# A nanobody against the helical face of a carrier domain

The site on this actinomycete carrier domain-containing protein poses a problem of mixed chemistry. Its helices expose methionine, isoleucine and leucine among small hydroxyl groups and charged side chains, so a binder has to cover the greasy patches without leaving the polar groups beside them unpaired.

Target sequence: MTGSVTTMIIEILTGKFEIPAEEVSRGTVFDDLAVDSLALLEMSLILEKRLGVSIEEGVLHSQQTIDEAAQVVEGLGAPAATGSAAA

Starting nanobody: QVQLQESGGGLVQPGGSLRLSCAASGFTISTSLMSWVRQAPGEGREWVSDIIVRIGMTFYADSVKGRFTIARDNVKNTLYLLMDSLKSDDTAVYYCARLKENGGLLAEDGYHWGQGTQVTVSS

This is the structural model for those sequences.
Amino acid sequence: MTGSVTTMIIEILTGKFEIPAEEVSRGTVFDDLAVDSLALLEMSLILEKRLGVSIEEGVLHSQQTIDEAAQVVEGLGAPAATGSAAA
Amino acid sequence: QVQLQESGGGLVQPGGSLRLSCAASGFTISTSLMSWVRQAPGEGREWVSDIIVRIGMTFYADSVKGRFTIARDNVKNTLYLLMDSLKSDDTAVYYCARLKENGGLLAEDGYHWGQGTQVTVSS
């Protein structure tokens, strides 16, 4: 089920990274949350372990919105199993 | 050990309402990412809604936004799906799902699944 990568990214940001939930939405750009390249690397490592995918350096970057990052990550591990578009 | 049991499905007329429940055991939903997913006859599973239970943040598929509400009761360790303005396209088996800690989010075996509850919207 493919709608939940956005949800997982937000869970990481509001949990481990302690960013207030009211500052985070799926259209928020990482740069606007002061999520730098080290934080994105840490998030990539968490996502790799949680999702069982390989996320190469540079795949996630600070100019992406949370939704954009989720879509990229979905593409790395998704079979063509579901047709649902999350918004 | 981890178990999810859905209930509250049934036959309802178009425009009607239902409340689905998902009783969880073997884990505490308050620290979990919980989902509702549905499967119509002859179709693949379709994501319906997520909740980050810890902070109460909710997400919905466009097809149900404004009509369905995901909710939780941490004391009862229970997830809900409140469905209003039901349409025939909502006919499906509805599953409660919990993301496994080390599961693949994008694969079925990355989740603990309930057995499902049938919702039928028909006149």
């Amino acid at each position: 089920m493919t709608g939940s990568v956005t949800t997982m990214i937000i869970e990481i940001l509001t949990g481990k990274f302690e960013i207030p939930a009211e500052e985070v939405s799926r259209g928020t750009v990482f740069d606007d949350l002061a999520v730098d390249s080290l934080a994105l690397l840490e998030m990539s490592l968490i996502l790799e372990k949680r999702l069982g995918v390989s996320i190469e350096e540079g795949v996630l970057h600070s100019q992406q919105t949370i939704d954009e990052a989720a879509q990229v990550v979905e593409g790395l591990g998704a079979p063509a199993a579901t047709g649902s578009a999350a918004a | 050990q981890v178990q999810l049991q859905e209930s509250g499905g049934g036959l309802v007329q178009p425009g009607g309402s239902l409340r689905l429940s998902c009783a969880a055991s073997g884990f505490t939903i308050s620290t979990s990412l919980m989902s509702w997913v549905r499967q119509a006859p002859g179709e693949g599973r379709e994501w319906v809604s997520d909740i980050i239970v810890r902070i109460g943040m909710t997400f919905y598929a466009d097809s149900v936004k404004g009509r369905f509400t995901i909710a939780r009761d941490n004391v009862k360790n229970t997830l809900y799906l409140l469905m209003d303005s039901l349409k025939s396209d909502d006919t499906a088996v509805y599953y409660c799902a919990r993301l496994k800690e080390n599961g693949g989010l994008l694969a079925e075996d990355g989740y603990h699944w309930g057995q499902g509850t049938q919702v039928t919207v028909s006149s």

All structures and binding changes here are computed predictions, with nothing measured in the lab. Residues are numbered sequentially along each chain, not by an antibody scheme.

In the starting model, the binder's CDR2 lies along the target helix bearing Thr7, Ile10, Glu11 and Thr14. CDR1 meets the same helix, while CDR3 reaches across to target Arg50, Leu51 and Glu74. Each variant is built on the best design so far, the incumbent, and compared with it.

## CDR1 and CDR2 against the first helix

Ser35Trp replaces a CDR1 serine that only grazes target Ser4. Here the mutation keeps predicted binding about steady, and it is not kept. The tryptophan also just brushes Ser4, while binder Leu99 leaves target Met8 and binder Arg54 loses its hydrogen bond to the backbone of target Glu11. In this pose the extra bulk appears to buy no useful packing.

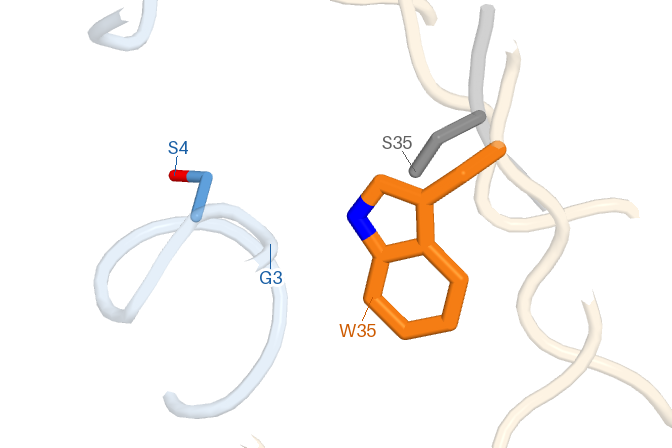
Ser35Trp near target Gly3 and Ser4, with the old side chain gray, the new one orange and target residues blue. Each close-up shows one of several predicted models, with close polar atoms joined by dashes; some don't hold up in repeat predictions, and the text doesn't count them.

Arg54Lys alters a CDR2 arginine that forms a salt bridge with target Glu11 and hydrogen bonds to target Thr14 and the backbone of both. With lysine, the binder's modelled hold loosens. The variant cannot be placed reliably, so its contacts are unknown. Lysine keeps the charge, which suggests that the guanidinium group matters for its ability to donate hydrogen bonds in several directions.

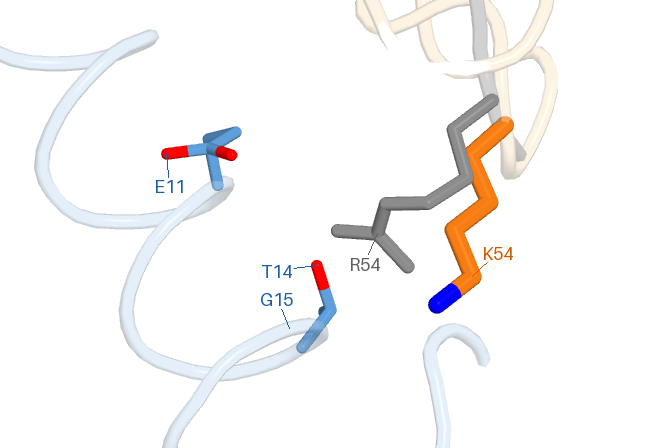
Arg54Lys beside target Glu11, Thr14 and Gly15.

## CDR3 between the helices

Leu105Pro changes a CDR3 leucine that rests against target Ser4, Val5 and Leu51. The mutation strengthens predicted binding, and this variant becomes the incumbent. Proline keeps those partners and adds target Met8, while the backbones of binder Lys100, Gly103 and Gly104 gain hydrogen bonds to target Arg50. Because its ring restricts the backbone, proline probably favors a loop shape that fits here while still offering a nonpolar surface.

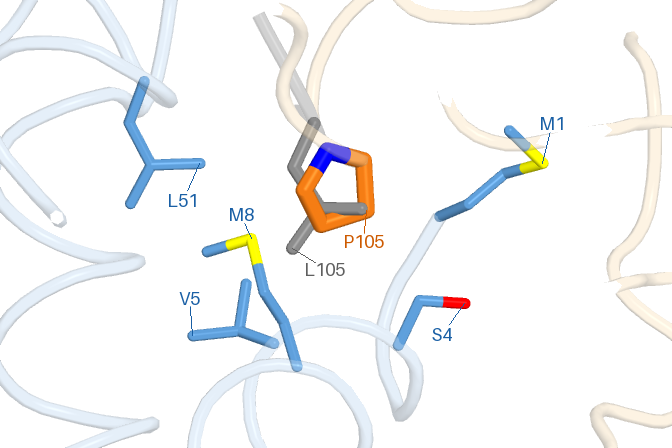
Leu105Pro among target Met1, Ser4, Val5, Met8 and Leu51.

Pro105Asn puts an amide where that proline meets target Ser4, Val5, Met8 and Leu51. Swapping it in is expected to leave a weaker binder, so proline stays. Asparagine finds no lasting contact, the pose shifts, and the newly gained backbone bonds to target Arg50 disappear. A more flexible, polar residue likely gives up both the packing and the loop shape.

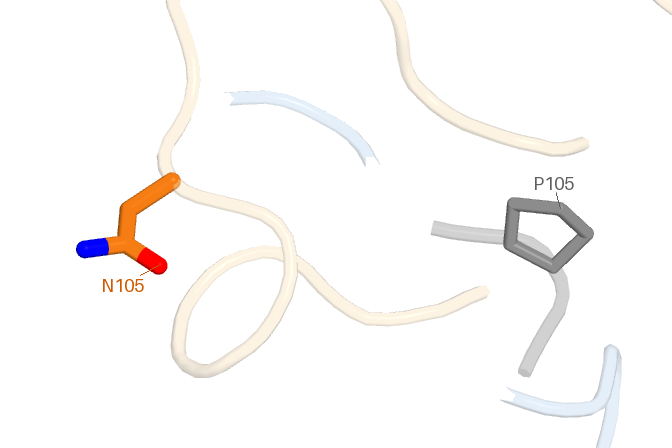
Pro105Asn, with the previous binder laid onto the new pose and no target residue close enough to draw.

## Along the helix from target Thr7 to Thr14

Leu33Glu introduces a charge where a CDR1 leucine covers target Thr7 and Met8. On the computed evidence, it hurts binding badly. The glutamate lies against target Glu11 instead, and the likely cost is lost hydrophobic packing together with two carboxylates brought close.

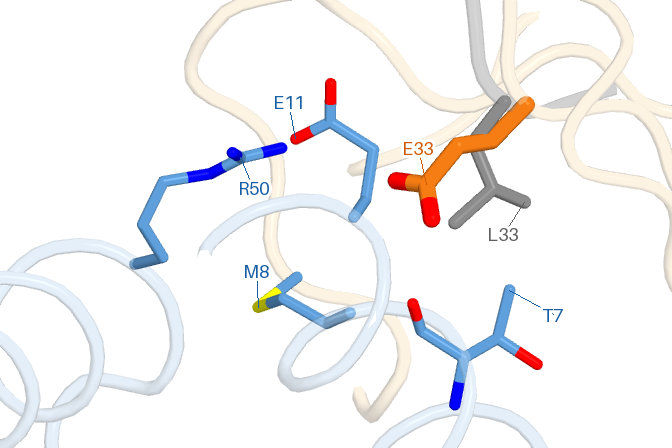
Leu33Glu with target Thr7, Met8, Glu11 and Arg50.

Ile55Gln replaces a CDR2 isoleucine that touches target Thr14 and Ala21 in the incumbent. If tested, this variant is predicted to come out behind. Glutamine keeps Thr14 but not Ala21, and neighboring binder Arg54 loses hydrogen bonds to target Thr14 and the Glu11 backbone. The branched hydrocarbon may both cover the alanine and help position the arginine.

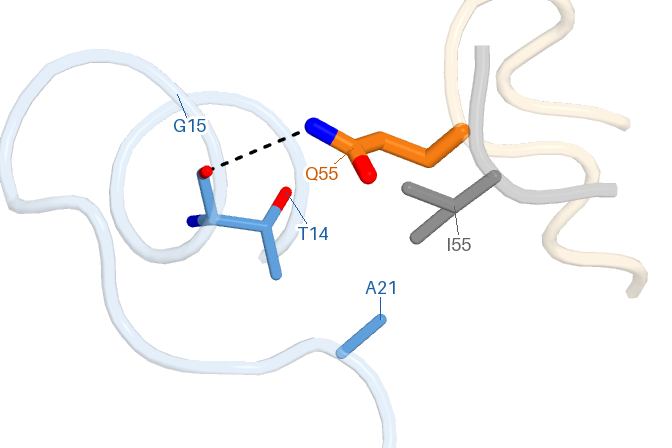
Ile55Gln near target Thr14, Gly15 and Ala21.

Arg54Lys comes up again, now alongside Pro105, with the binder's arginine still engaging target Glu11 and Thr14. Here it lowers predicted binding sharply. Once more no dependable pose emerges, but the altered CDR3 evidently does not compensate for losing the arginine.

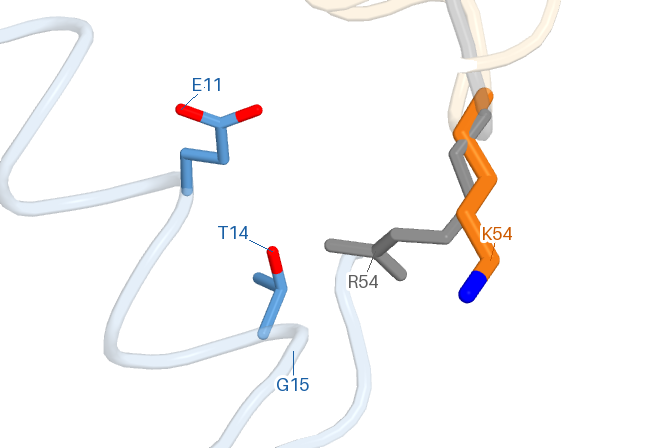
Arg54Lys in the Pro105 background, with target Glu11, Thr14 and Gly15.

## CDR3 around target Arg50 and the N-terminus

Gly103Met adds a side chain to a CDR3 residue whose backbone hydrogen bonds to target Arg50. With methionine, the computed hold is essentially unchanged, and glycine stays. That bond survives, although those from binder Lys100 and Glu101 to the same arginine go. The position seems to work through its main chain, with the side chain adding little.

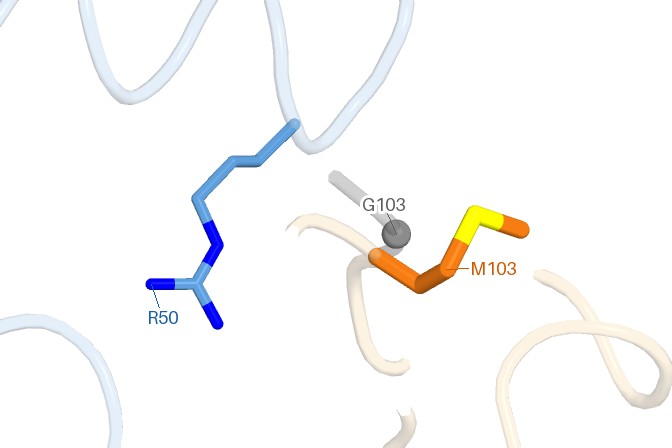
Gly103Met beside target Arg50.

Tyr111Ala removes a CDR3 ring that lies against target Met1. The mutation weakens predicted binding. Alanine makes no persistent contact and the pose moves: binder Pro105 leaves target Ser4 and Val5, and binder Gly103 loses its bond to target Arg50, though binder Leu33 picks up target Glu11. The tyrosine plausibly acts as a brace that keeps the rest of the loop seated.

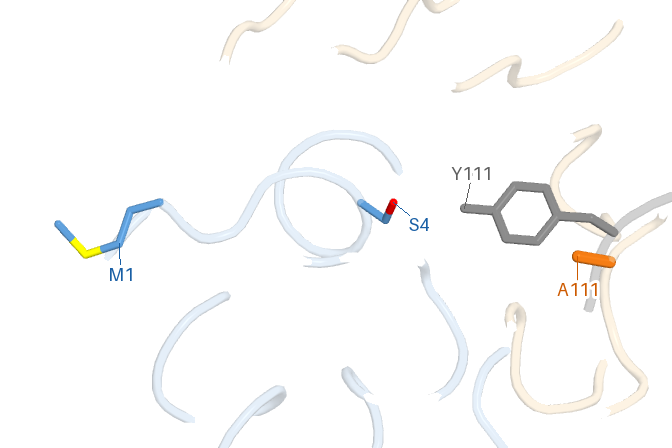
Tyr111Ala near target Met1 and Ser4.

Gly104Asn changes a CDR3 glycine that is hydrogen bonded to target Arg50, backbone to backbone. The swap is predicted to make a stronger binder, and the incumbent now carries both Asn104 and Pro105. Asparagine packs against target Arg50 and Leu51 and hydrogen bonds to the Leu51 backbone. Binder Lys100, Glu101 and Gly103 lose their backbone bonds to the arginine, so one well-fitted side chain apparently outweighs them.

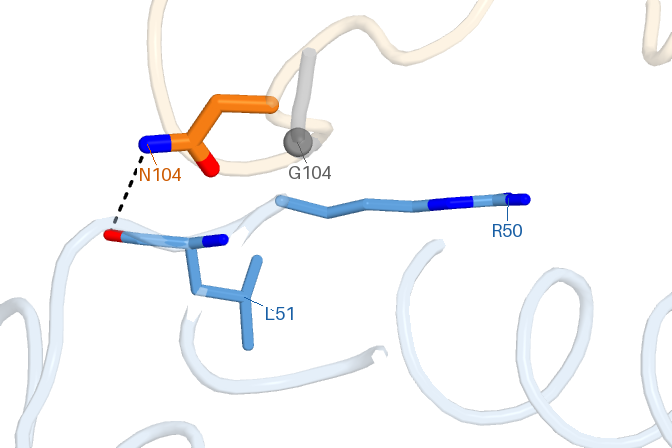
Gly104Asn against target Arg50 and Leu51.

Glu101Asp shortens a CDR3 acid that now has no stable partner on the target. It looks neutral for predicted binding and is not carried forward. Aspartate is equally unengaged, which probably explains the tolerance. Elsewhere, binder Trp47 trades target Met1 and Gly3 for Thr2, and binder Asp50 loses a bond to the backbone of target Ser4, at no evident net cost.

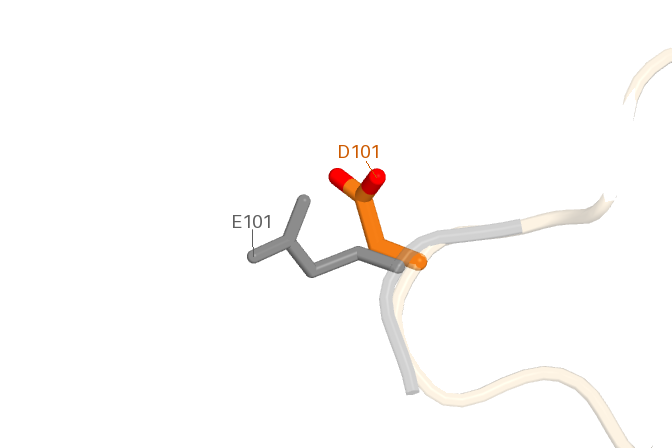
Glu101Asp, with no target residue near enough to draw.

Asn104Tyr puts an aromatic ring in place of the binder amide that touches target Arg50 and bonds to the Leu51 backbone. In a test, it would be expected to fall far behind the incumbent. Tyrosine retains only packing with Leu51, and binder Leu106 loses its own contact with that residue. The ring is probably too large to reproduce the amide's fit.

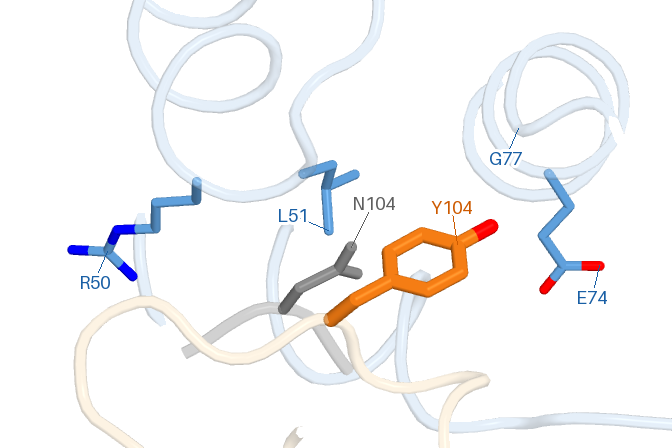
Asn104Tyr with target Arg50, Leu51, Glu74 and Gly77.

Asn104Lys exchanges the same asparagine, next to target Arg50 and Leu51, for a long cation. Here computed binding drops steeply. Lysine touches target Leu51 and Gly52 without the hydrogen bond, and binder Leu106 comes away from target Val5 and Leu51. Repulsion from the arginine may contribute, but the theme shared with tyrosine is a longer side chain that seems to dislodge Leu106.

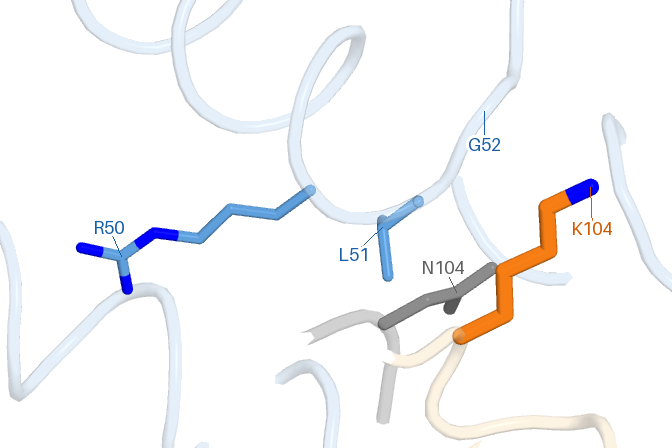
Asn104Lys with target Arg50, Leu51 and Gly52.

Asn102Asp gives a negative charge to a CDR3 residue in only glancing contact with target Arg50. With aspartate, the predicted hold stays about the same, and the incumbent stands. A salt bridge to Arg50 forms, but binder Asn104 loses its bond to the backbone of target Leu51. The two may cancel, or the ion pair may barely repay the cost of shedding water.

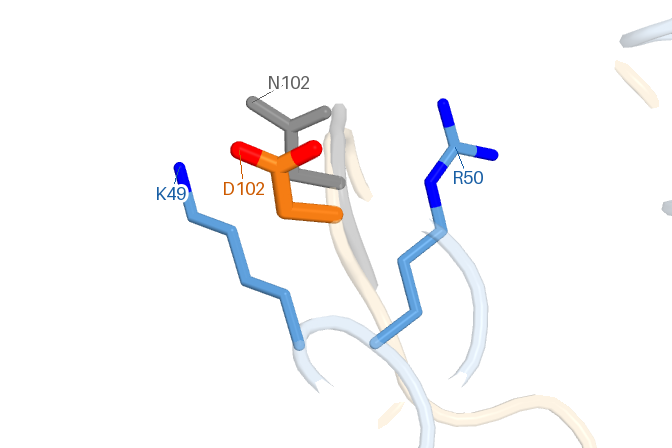
Asn102Asp near target Lys49 and Arg50.

## CDR1 and the start of the first helix

Leu33Trp enlarges the CDR1 leucine lying over target Thr7 and Met8. The mutation greatly weakens modelled binding. Tryptophan keeps both partners and adds target Ser4, yet binder Asp50 loses its hydrogen bonds to that serine, and binder Arg54 loses its salt bridge to target Glu11. The indole likely gains its contact by disturbing the polar pairs on either side.

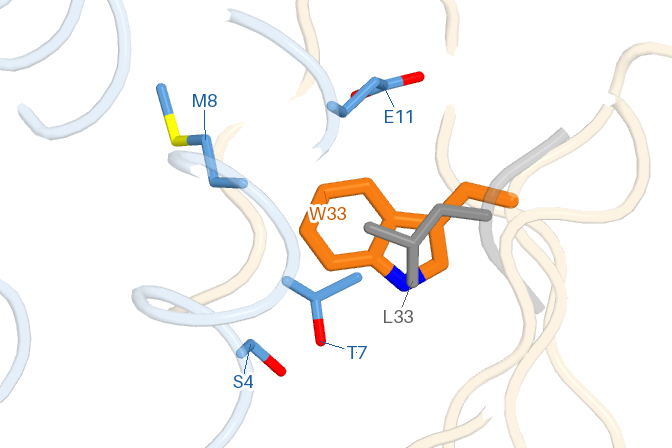
Leu33Trp among target Ser4, Thr7, Met8 and Glu11.

Ser35Trp returns, now in a binder carrying Asn104 and Pro105, where the serine still hardly reaches target Ser4. Swapping it in is predicted to give a stronger binder, and it is kept. The indole packs against target Met1, Ser4 and Thr7, and the backbone of binder Pro105 gains a hydrogen bond to Ser4. Binder Leu33 moves from target Met8 to Glu11, while binder Trp47 and Asp50 release target Gly3 and the Ser4 backbone, respectively. Since the same mutation was neutral in the starting design, the CDR3 changes probably seat the target where tryptophan can reach it, though neither can be credited alone.

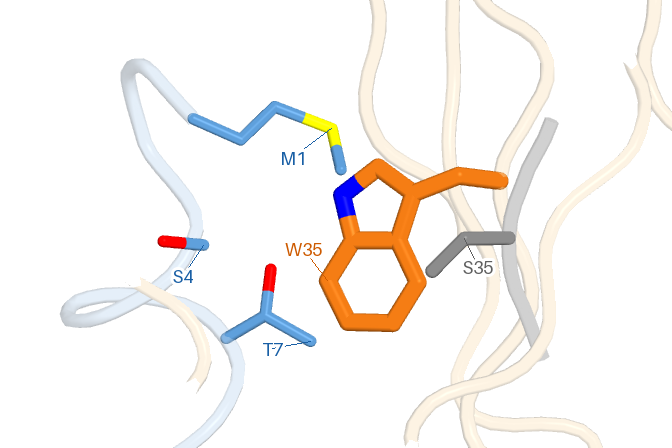
Ser35Trp in the Asn104 and Pro105 background, with target Met1, Ser4 and Thr7.

## The whole interface

The best design combines Ser35Trp, Gly104Asn and Leu105Pro. Its interface is modelled with confidence, and its predicted binding is far better than that of the start.

Final sequence: QVQLQESGGGLVQPGGSLRLSCAASGFTISTSLMWWVRQAPGEGREWVSDIIVRIGMTFYADSVKGRFTIARDNVKNTLYLLMDSLKSDDTAVYYCARLKENGNPLAEDGYHWGQGTQVTVSS

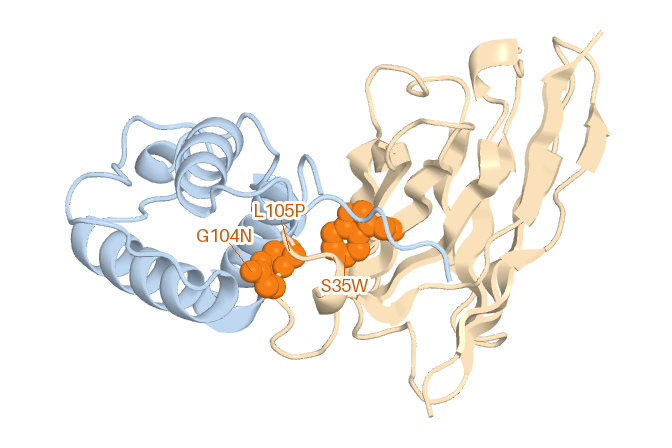
The final complex, with the target pale blue, the binder pale orange and side chains that differ from the start as orange spheres.

Along the target's first helix, the predictions favor a nonpolar strip with polar partners at its ends. Binder Arg54 pairs with target Glu11 and Thr14, and binder Asp50 bonds to target Thr7. Medium-sized aliphatic residues suit binder positions 33 and 55. Binder Ile52, Met57 and Phe59 cover target Ile10, although they, like Asp50, were never varied.

In CDR3, the predictions favor proline at 105 against target Ser4, Met8 and Leu51, and a compact amide at 104 that reaches the Leu51 backbone while leaving binder Leu106 in place. Target Met1 is best met by aromatic rings: binder Tyr111 and, with this CDR3, Trp35.

They disfavor lysine at binder position 54, an acid or a large ring at 33, polar amides at 55 and 105, long or bulky residues at 104, and truncation at 111. The mutations tried at 101 to 103 make little difference, even when one adds a salt bridge. On this surface, a new contact has to be weighed against whatever it displaces.